# Antibody Fv design against the MazF toxin

The target is MazF, the toxin of a toxin-antitoxin module from *Secundilactobacillus*: MQTNDVVSQYVYFTQQSGGKTRPLLVVATNSDKYLVYKITSKYENKPEAIKDRYFPIEDWEAAGLNKPSYVDTYSGTMWLPTARMNKKIGHLTDNDILRFQQFLNQI

The starting Fv has a heavy chain (HC) and a light chain (LC): VH: QVQLVQSGAEVKKPGASVKVSCRASGYNITKREMHWVRQAPGQGLEWMGWSDPKIGKTNYTQKFQGRVTLTTDTSINTAYMELSRLRPDDTAVYYCARPDMRFLSLIALDPWGQGTLVTVSS VL: QSVLTQPPSASGSPGQSVTISCTGTSNDFGEYNPVSWYQHHPGKAPKLMIYEVIFRPSGVPDRFSGSKSGNTASLTVSGLQAEDEADYYCNSKDKNGNIVFGGGTKLTVL

Predicted structure:
């Protein structure tokens, strides 16, 4: 698992049994934990005030995602157990790695 | 470079109010929330709350609810913290601080303002 | 009372290593909570030394390092220098997302 990998993780629902797999962008690993951003396709319904904190992944299909997707920098990073990682589904393109670094430098 | 410059020291009587300013340079303060932290003499750092002018939201610890008002004047890139009904135990250095923009940590504060000493005495 | 417990003091001789702990309860300071560390010289603003448990901001010497195991985070200062004498604070977030600071540790260089 490397920086800029796109992975999936099973996330439990808060109010009912079960859960769903969500895509995550890997920032770093440390021992049995890894630091991630959430990836979401839910952009259009966000308040306009926070939309500029969602980074659009331009080459989302090449990254292994199945729909237009965004890195959620509004919620920030989180540490998760690597044991909960479901699988690696892809990696950001060099184009999007550069674009993301520029995005982070601007906010 | 990114800097936060605060207003000068204040001496106040119990029951009064104080308003501390924090002027940002090198970035637009609407990009991130502004945090306020204080340190009383001989004590550690105490987080008071944050304001986010972009979304119009604030968050205070329960200790300060009803006494603290966090505002922003975006036309001059300046955040304000007003503390009312001052007591002698509000004597402290008050800091503004912004979250670190790398990896967007929600709790890592960099940079900090230089601090504003507020002394509350009769 | 601080939810995060730090030793009130620590000391070491020049060139040695010192480790400062920051311990919370599992309910308020879990294994996966973020941690930052600040150096605070009297009369100056706090300076961010470590963020997200292990990362150093640009300009912070690599003799400062962070780690976390369970509900205890650690700041290690190796190659101790006189200028490292300061107060050191950890912070994290509580279950409500509010920032919580540790009580602070005074590091003395002997």
């Amino acid at each position: 698992m490397q920086t800029n990998d796109v992975v999936s993780q099973y996330v439990y629902f808060t109010q009912q049994s079960g859960g769903k797999t969500r895509p995550l962008l890997v920032v770093a690993t440390n021992s049995d934990k890894y630091l991630v951003y959430k990836i979401t396709s839910k952009y259009e319904n966000k308040p306009e005030a926070i939309k500029d904190r969602y980074f659009p992944i331009e080459d989302w299909e090449a990254a292994g995602l199945n729909k237009p997707s965004y890195v959620d920098t509004y919620s920030g990073t989180m540490w998760l157990p690597t044991a909960r990682m479901n699988k690696k589904i892809g990696h950001l393109t060099d184009n999007d790695i550069l674009r993301f670094q520029q995005f982070l430098n601007q906010i | 470079q990114v800097q936060l410059v605060q207003s000068g020291a204040e001496v106040k009587k119990p029951g009064a109010s104080v308003k501390v300013s924090c002027r940002a340079s090198g970035y637009n303060i609407t990009k991130r929330e502004m945090h306020w932290v204080r340190q009383a003499p001989g004590q550690g750092l105490e987080w008071m709350g944050w304001s986010d002018p972009k979304i119009g939201k604030t968050n205070y610890t329960q200790k300060f609810q009803g006494r603290v008002t966090l505002t922003t004047d975006t036309s001059i890139n300046t955040a304000y913290m007003e503390l009312s009904r001052l007591r002698p135990d509000d004597t402290a250095v008050y800091y503004c601080a912004r979250p670190d923009m790398r990896f967007l940590s929600l709790i890592a504060l960099d940079p900090w303002g230089q601090g504003t000493l507020v002394t509350v005495s009769s | 009372q601080s939810v995060l417990t730090q030793p009130p003091s620590a000391s070491g001789s020049p060139g040695q290593s010192v480790t400062i702990s920051c311990t919370g309860t599992s309910n308020d300071f879990g294994e996966y909570n973020p941690v930052s560390w600040y150096q605070h010289h009297p009369g100056k603003a706090p300076k961010l030394m470590i963020y997200e448990v292990i990362f150093r901001p640009s300009g912070v010497p690599d003799r400062f390092s962070g780690s976390k195991s369970g509900n205890t985070a650690s700041l290690t200062v190796s190659g101790l220098q006189a200028e490292d004498e300061a107060d050191y604070y950890c912070n994290s977030k509580d279950k409500n997302g509010n920032i919580v600071f540790g009580g602070g540790t005074k590091l003395t260089v002997l």

Numbering is sequential along each chain, and residues without an HC or LC prefix belong to the target. Initially the LC covers strand residues around L35 and W79, while the HC reaches the T73–G76 loop, the A49–R53 helix and terminal I107. All structures and binding effects here come from computation, not experiment. Each step mutates the parent, the best design so far.

## CDR-H2, CDR-L2 and neighboring loops

Step 1 combines HC T30->I, K54->Y and F103->Y with LC F55->H, and predicted affinity falls sharply. No reliable pose emerges. In the parent, HC K54 forms a salt bridge with D52, which tyrosine cannot keep, and LC F55 rests on nonpolar A28 and L35. Either change could contribute.

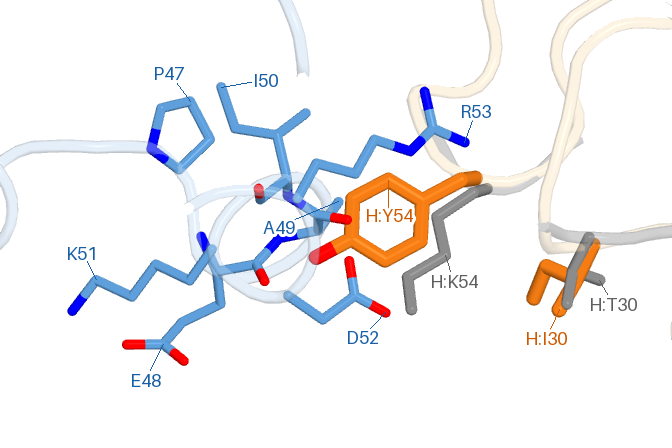
HC K54->Y and T30->I overlaid on the parent's pose near target A49, D52 and R53, with old side chains gray, new ones orange and target residues blue. Here and below, any dashes link polar atoms that lie close in one sampled model; the description keeps to bonds found in a majority of the models.

Step 2 makes HC K54->L and F103->Y with LC Y32->D and I54->H. Predicted affinity again falls steeply, and the pose is uncertain. Besides removing the lysine's charge, these mutations put polar groups where LC Y32 meets K33 and W79–P81 and where LC I54 meets N30 and W79.

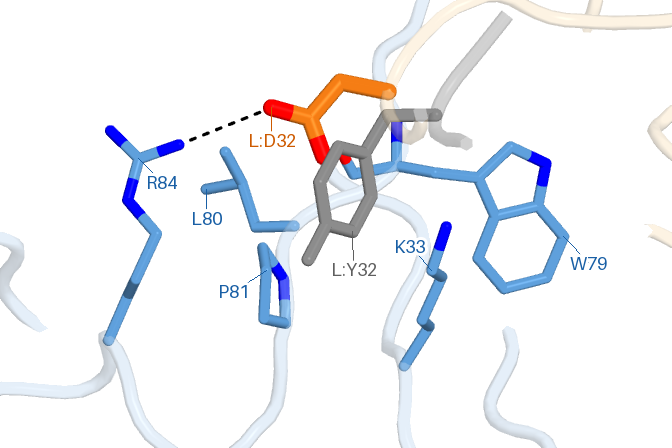
LC Y32->D beside target K33, W79, L80 and P81.

In step 3, LC I54->D alone causes a large fall in predicted affinity. With no dependable model, the reason is an inference: a short, charged aspartate probably cannot replace isoleucine's nonpolar surface against the W79 ring.

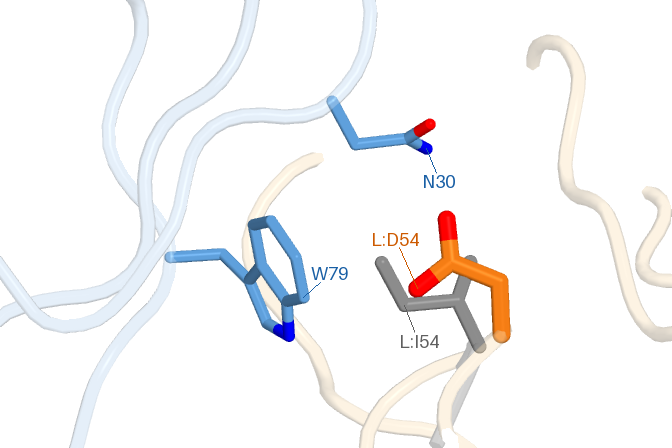
LC I54->D overlaid on the parent's pose beside target N30 and W79.

Pairing HC I55->V with L104->Q in step 4 also lowers predicted affinity greatly, leaving the placement unresolved. In the parent, HC I55 only grazes A49, I50 and Y74, whereas HC L104 lies against T73. The polar glutamine is the likelier cause, though it is not tested alone.

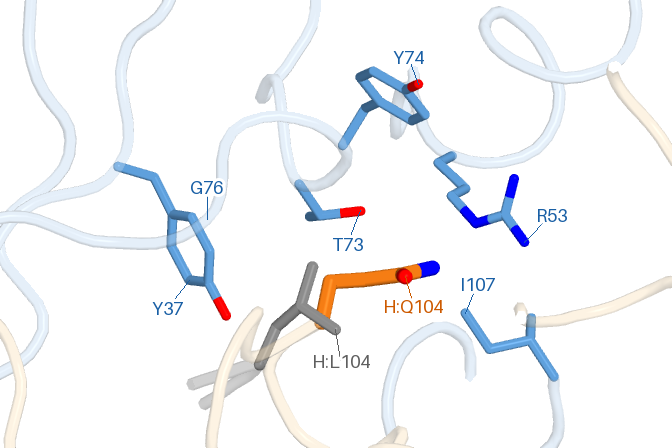
HC L104->Q near target Y37, T73 and G76.

Step 5 introduces HC K31->D with LC E52->H, V53->L and F55->I. Predicted affinity falls far, without a trustworthy pose. The parent's HC K31 backbone bonds to R53, but the greater disturbance is probably in CDR-L2, where LC E52 hydrogen-bonds to T77 and W79, LC V53 touches W79, and LC F55 covers A28 and L35.

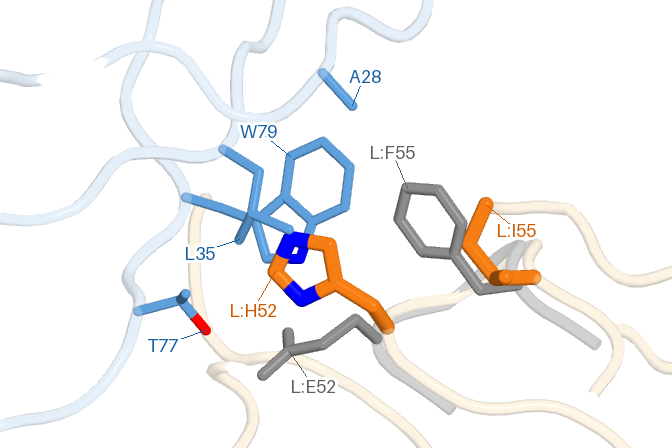
LC E52->H and F55->I overlaid on the parent's pose near target A28, L35, T77 and W79.

## CDR-L1 beside K33 and W79

With HC L106->I and LC E31->D, Y32->L and F55->T, step 6 sees predicted affinity fall heavily. The complex cannot be modelled with confidence. Two aromatic rings disappear, the acid paired with K33 shortens, and the side chain against G76 changes shape, so no single cause stands out.

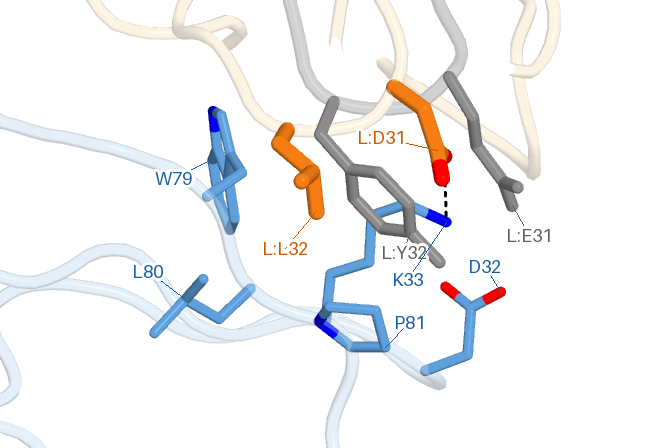
LC Y32->L and E31->D near target D32, K33 and W79.

Step 7 brings HC T30->D and L106->T with LC E31->D and Y32->F, and predicted affinity falls. Phenylalanine preserves the tyrosine's contacts. However, LC D31 loses the salt bridge to K33, HC T106 leaves G76 and only brushes S75, and HC D30 holds no stable contact. Shorter reach may outweigh a new contact between HC L104 and I107.

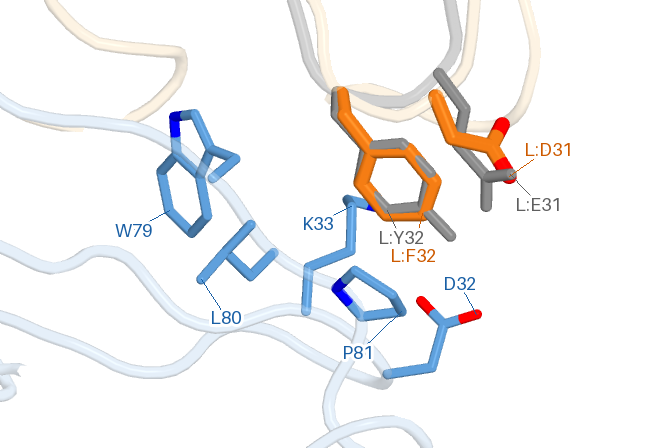
LC Y32->F and E31->D beside target K33, W79 and P81.

A steep fall in predicted affinity follows step 8, which joins HC F103->P and L104->S to LC E31->L and Y32->N. No credible pose remains. Proline restricts a backbone that hydrogen-bonds to Y37 in the parent, serine and asparagine shed packing surface, and leucine cannot pair with the K33 charge.

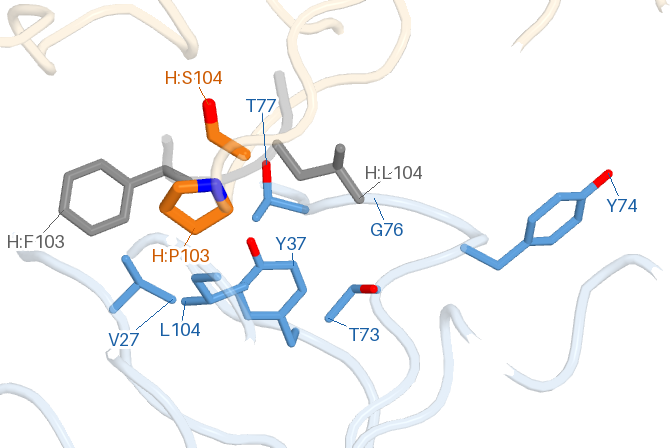
HC L104->S and F103->P near target V27, Y37 and T73.

Step 9 makes only LC Y32->E, and predicted affinity rises. Glutamate keeps just the L80 contact, giving up K33, W79 and P81. Elsewhere, LC F55 shifts from L35 to W79, HC I55 meets A49, HC R102 meets N105, and LC E31 no longer crowds the like-charged D32. The benefit thus seems to come from a resettled interface. This variant becomes the parent.

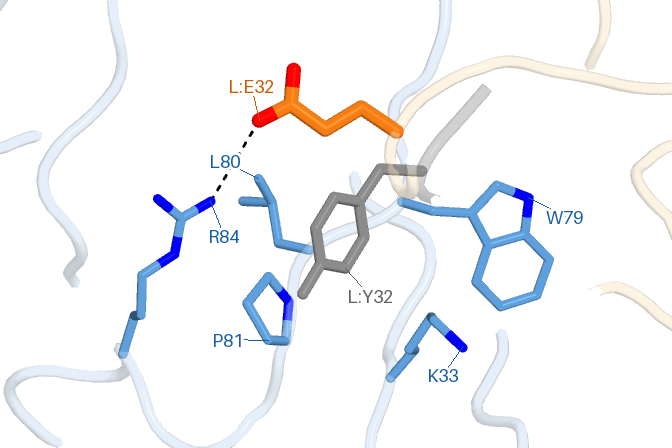
LC Y32->E near target K33, W79, L80 and R84.

## The heavy-chain loops

HC K57->E and L104->Y, in step 10, leave predicted affinity essentially unchanged, so the parent stays. HC L104 now lies against V27, L35 and Y37, with a backbone hydrogen bond to T77. Tyrosine retains these and adds target L104, suggesting room for a ring. HC E57 merely skims Y74, and HC K54 loses its packing on A49.

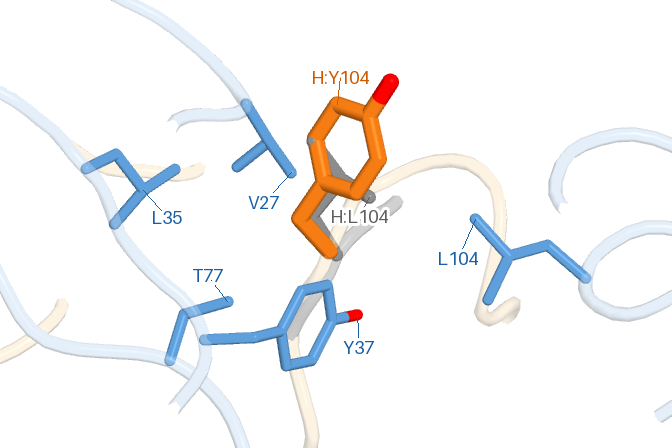
HC L104->Y among target V27, L35, Y37, T77 and L104.

Predicted affinity falls in step 11, with HC R32->I alone. Isoleucine removes a positive charge near R53 and touches I107, while HC M101 gains R53. Yet the salt bridge from HC D52 to R53 disappears, and HC L104 loses V27 and L35. These indirect losses may outweigh the local relief in this parent.

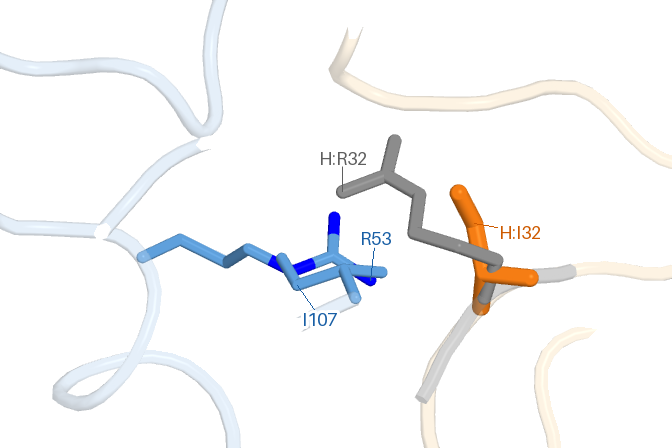
HC R32->I with target R53 and I107.

Step 12 combines HC D52->T and R98->S, and predicted affinity falls severely, with the pose in doubt. Threonine cannot form the salt bridge to R53, and serine is probably too short to reach I107, which the arginine lightly touches. The two effects cannot be separated.

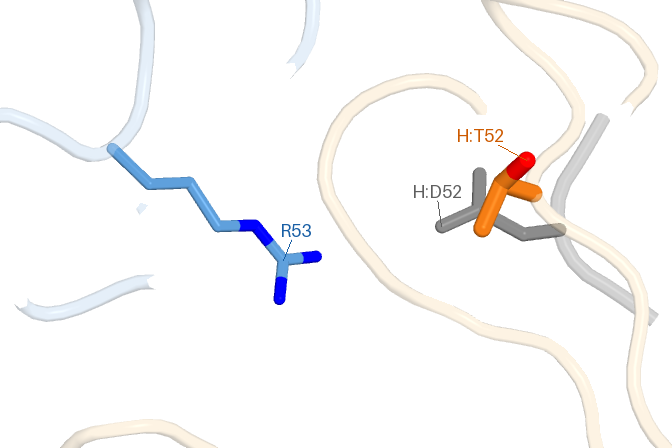
HC D52->T beside target R53.

## The T77–W79 edge and CDR-H3

With LC N33->S and P34->G in step 13, predicted affinity rises. Both new residues touch W79 only lightly, but neighboring LC E32 gains a backbone-to-backbone hydrogen bond with it. A smaller, more flexible loop plausibly allows this pairing, although LC E52 loses its bond to T77 and HC K54 its packing on A49. Both mutations pass into the new parent.

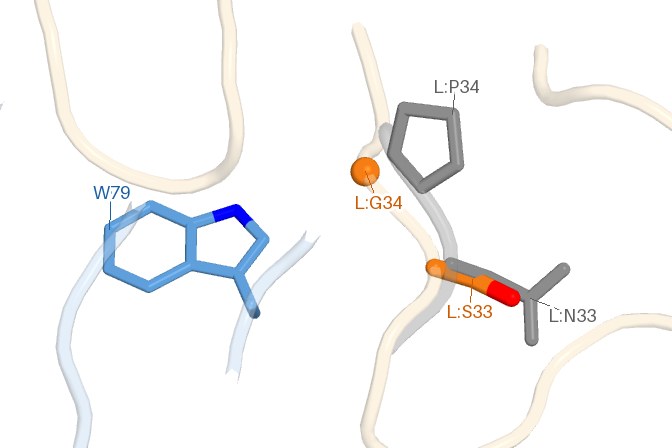
LC N33->S and P34->G beside target W79.

Step 14 retries HC K57->E and L104->Y, adding LC S33->N and F55->L. Predicted affinity falls markedly. Tyrosine adds Y37, but LC L55 loses A28 and W79 and only grazes L35, while LC E31 loses P81. Restored hydrogen bonds to R53 and T77 do not compensate. Since the HC pair was neutral earlier, the LC mutations, particularly the lost ring, are the likelier cause.

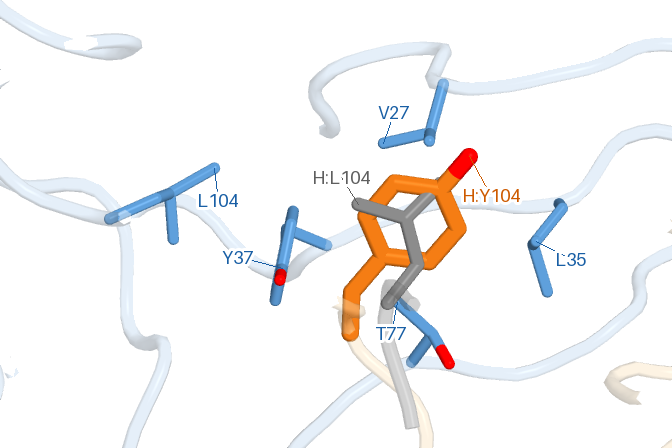
HC L104->Y near target V27, L35, Y37 and T77.

For HC R102->L and L106->M, step 15 gives another large fall in predicted affinity. Leucine abandons N105 and scarcely reaches target L104, methionine loses G76, and LC F55 leaves W79. New hydrogen bonds from HC K31 to R53 and HC K54 to the A49 backbone apparently cannot offset a loosened CDR-H3.

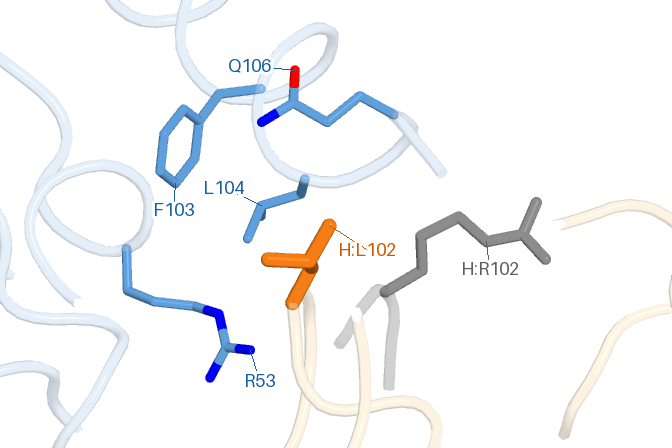
HC R102->L near target R53, F103, L104 and Q106, with the parent overlaid on the new pose.

Step 16 unites HC R32->I, D100->N and L104->Y with LC V53->I, and predicted affinity rises. HC I32 keeps I107 without repelling R53, HC Y104 trades L35 for Y37 and target L104, and LC I53 stays on W79. HC N100 has no stable contact. HC R98 gains a hydrogen bond to the I107 backbone and LC E32 packs against L80, while the HC D52–R53 salt bridge is lost. Because HC R32->I was unfavorable alone in an earlier parent, context seems to matter, and no single mutation can be credited. All four are kept.

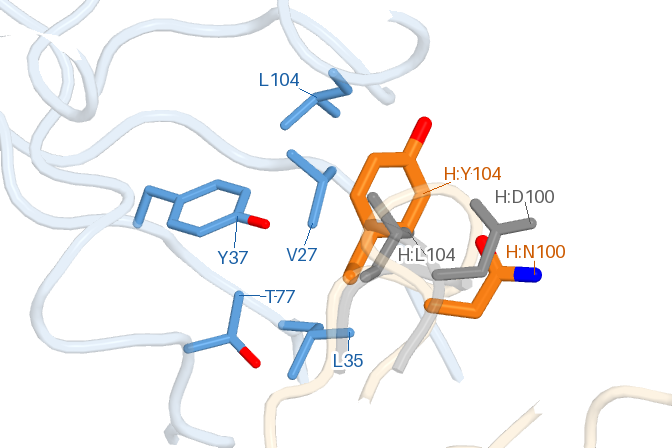
HC L104->Y and D100->N, with target V27, L35, Y37, T77 and L104.

## What the MazF surface favors

The best design carries the mutations of steps 9, 13 and 16, with a confidently modelled interface and far higher predicted affinity than the start: VH: QVQLVQSGAEVKKPGASVKVSCRASGYNITKIEMHWVRQAPGQGLEWMGWSDPKIGKTNYTQKFQGRVTLTTDTSINTAYMELSRLRPDDTAVYYCARPNMRFYSLIALDPWGQGTLVTVSS VL: QSVLTQPPSASGSPGQSVTISCTGTSNDFGEESGVSWYQHHPGKAPKLMIYEIIFRPSGVPDRFSGSKSGNTASLTVSGLQAEDEADYYCNSKDKNGNIVFGGGTKLTVL

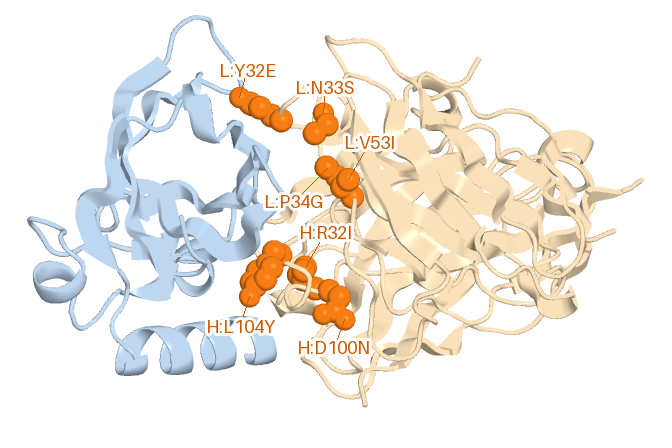
The final complex, with the target pale blue, the binder pale orange and side chains that differ from the start as orange spheres.

The predictions favor nonpolar cover around W79, A28 and N30, supplied by LC I53, I54 and aromatic F55. W79 also takes hydrogen bonds from LC E52 and the LC E32 backbone, the latter appearing with small residues at LC 33 and 34.

On the HC side, they favor leucine or tyrosine at HC 104 near V27 and Y37, with its backbone bonded to T77, and leucine at HC 106 against G76. HC I32 and M101 cover I107, HC R98 and R102 hydrogen-bond to I107 and N105, and HC K54 pairs with D52.

The clearest thing to avoid is aspartate at LC 54. Replacing LC F55, HC K54 or HC L106, or placing glutamine or serine at HC 104, also accompanies lower predicted affinity, though only in combination with other mutations.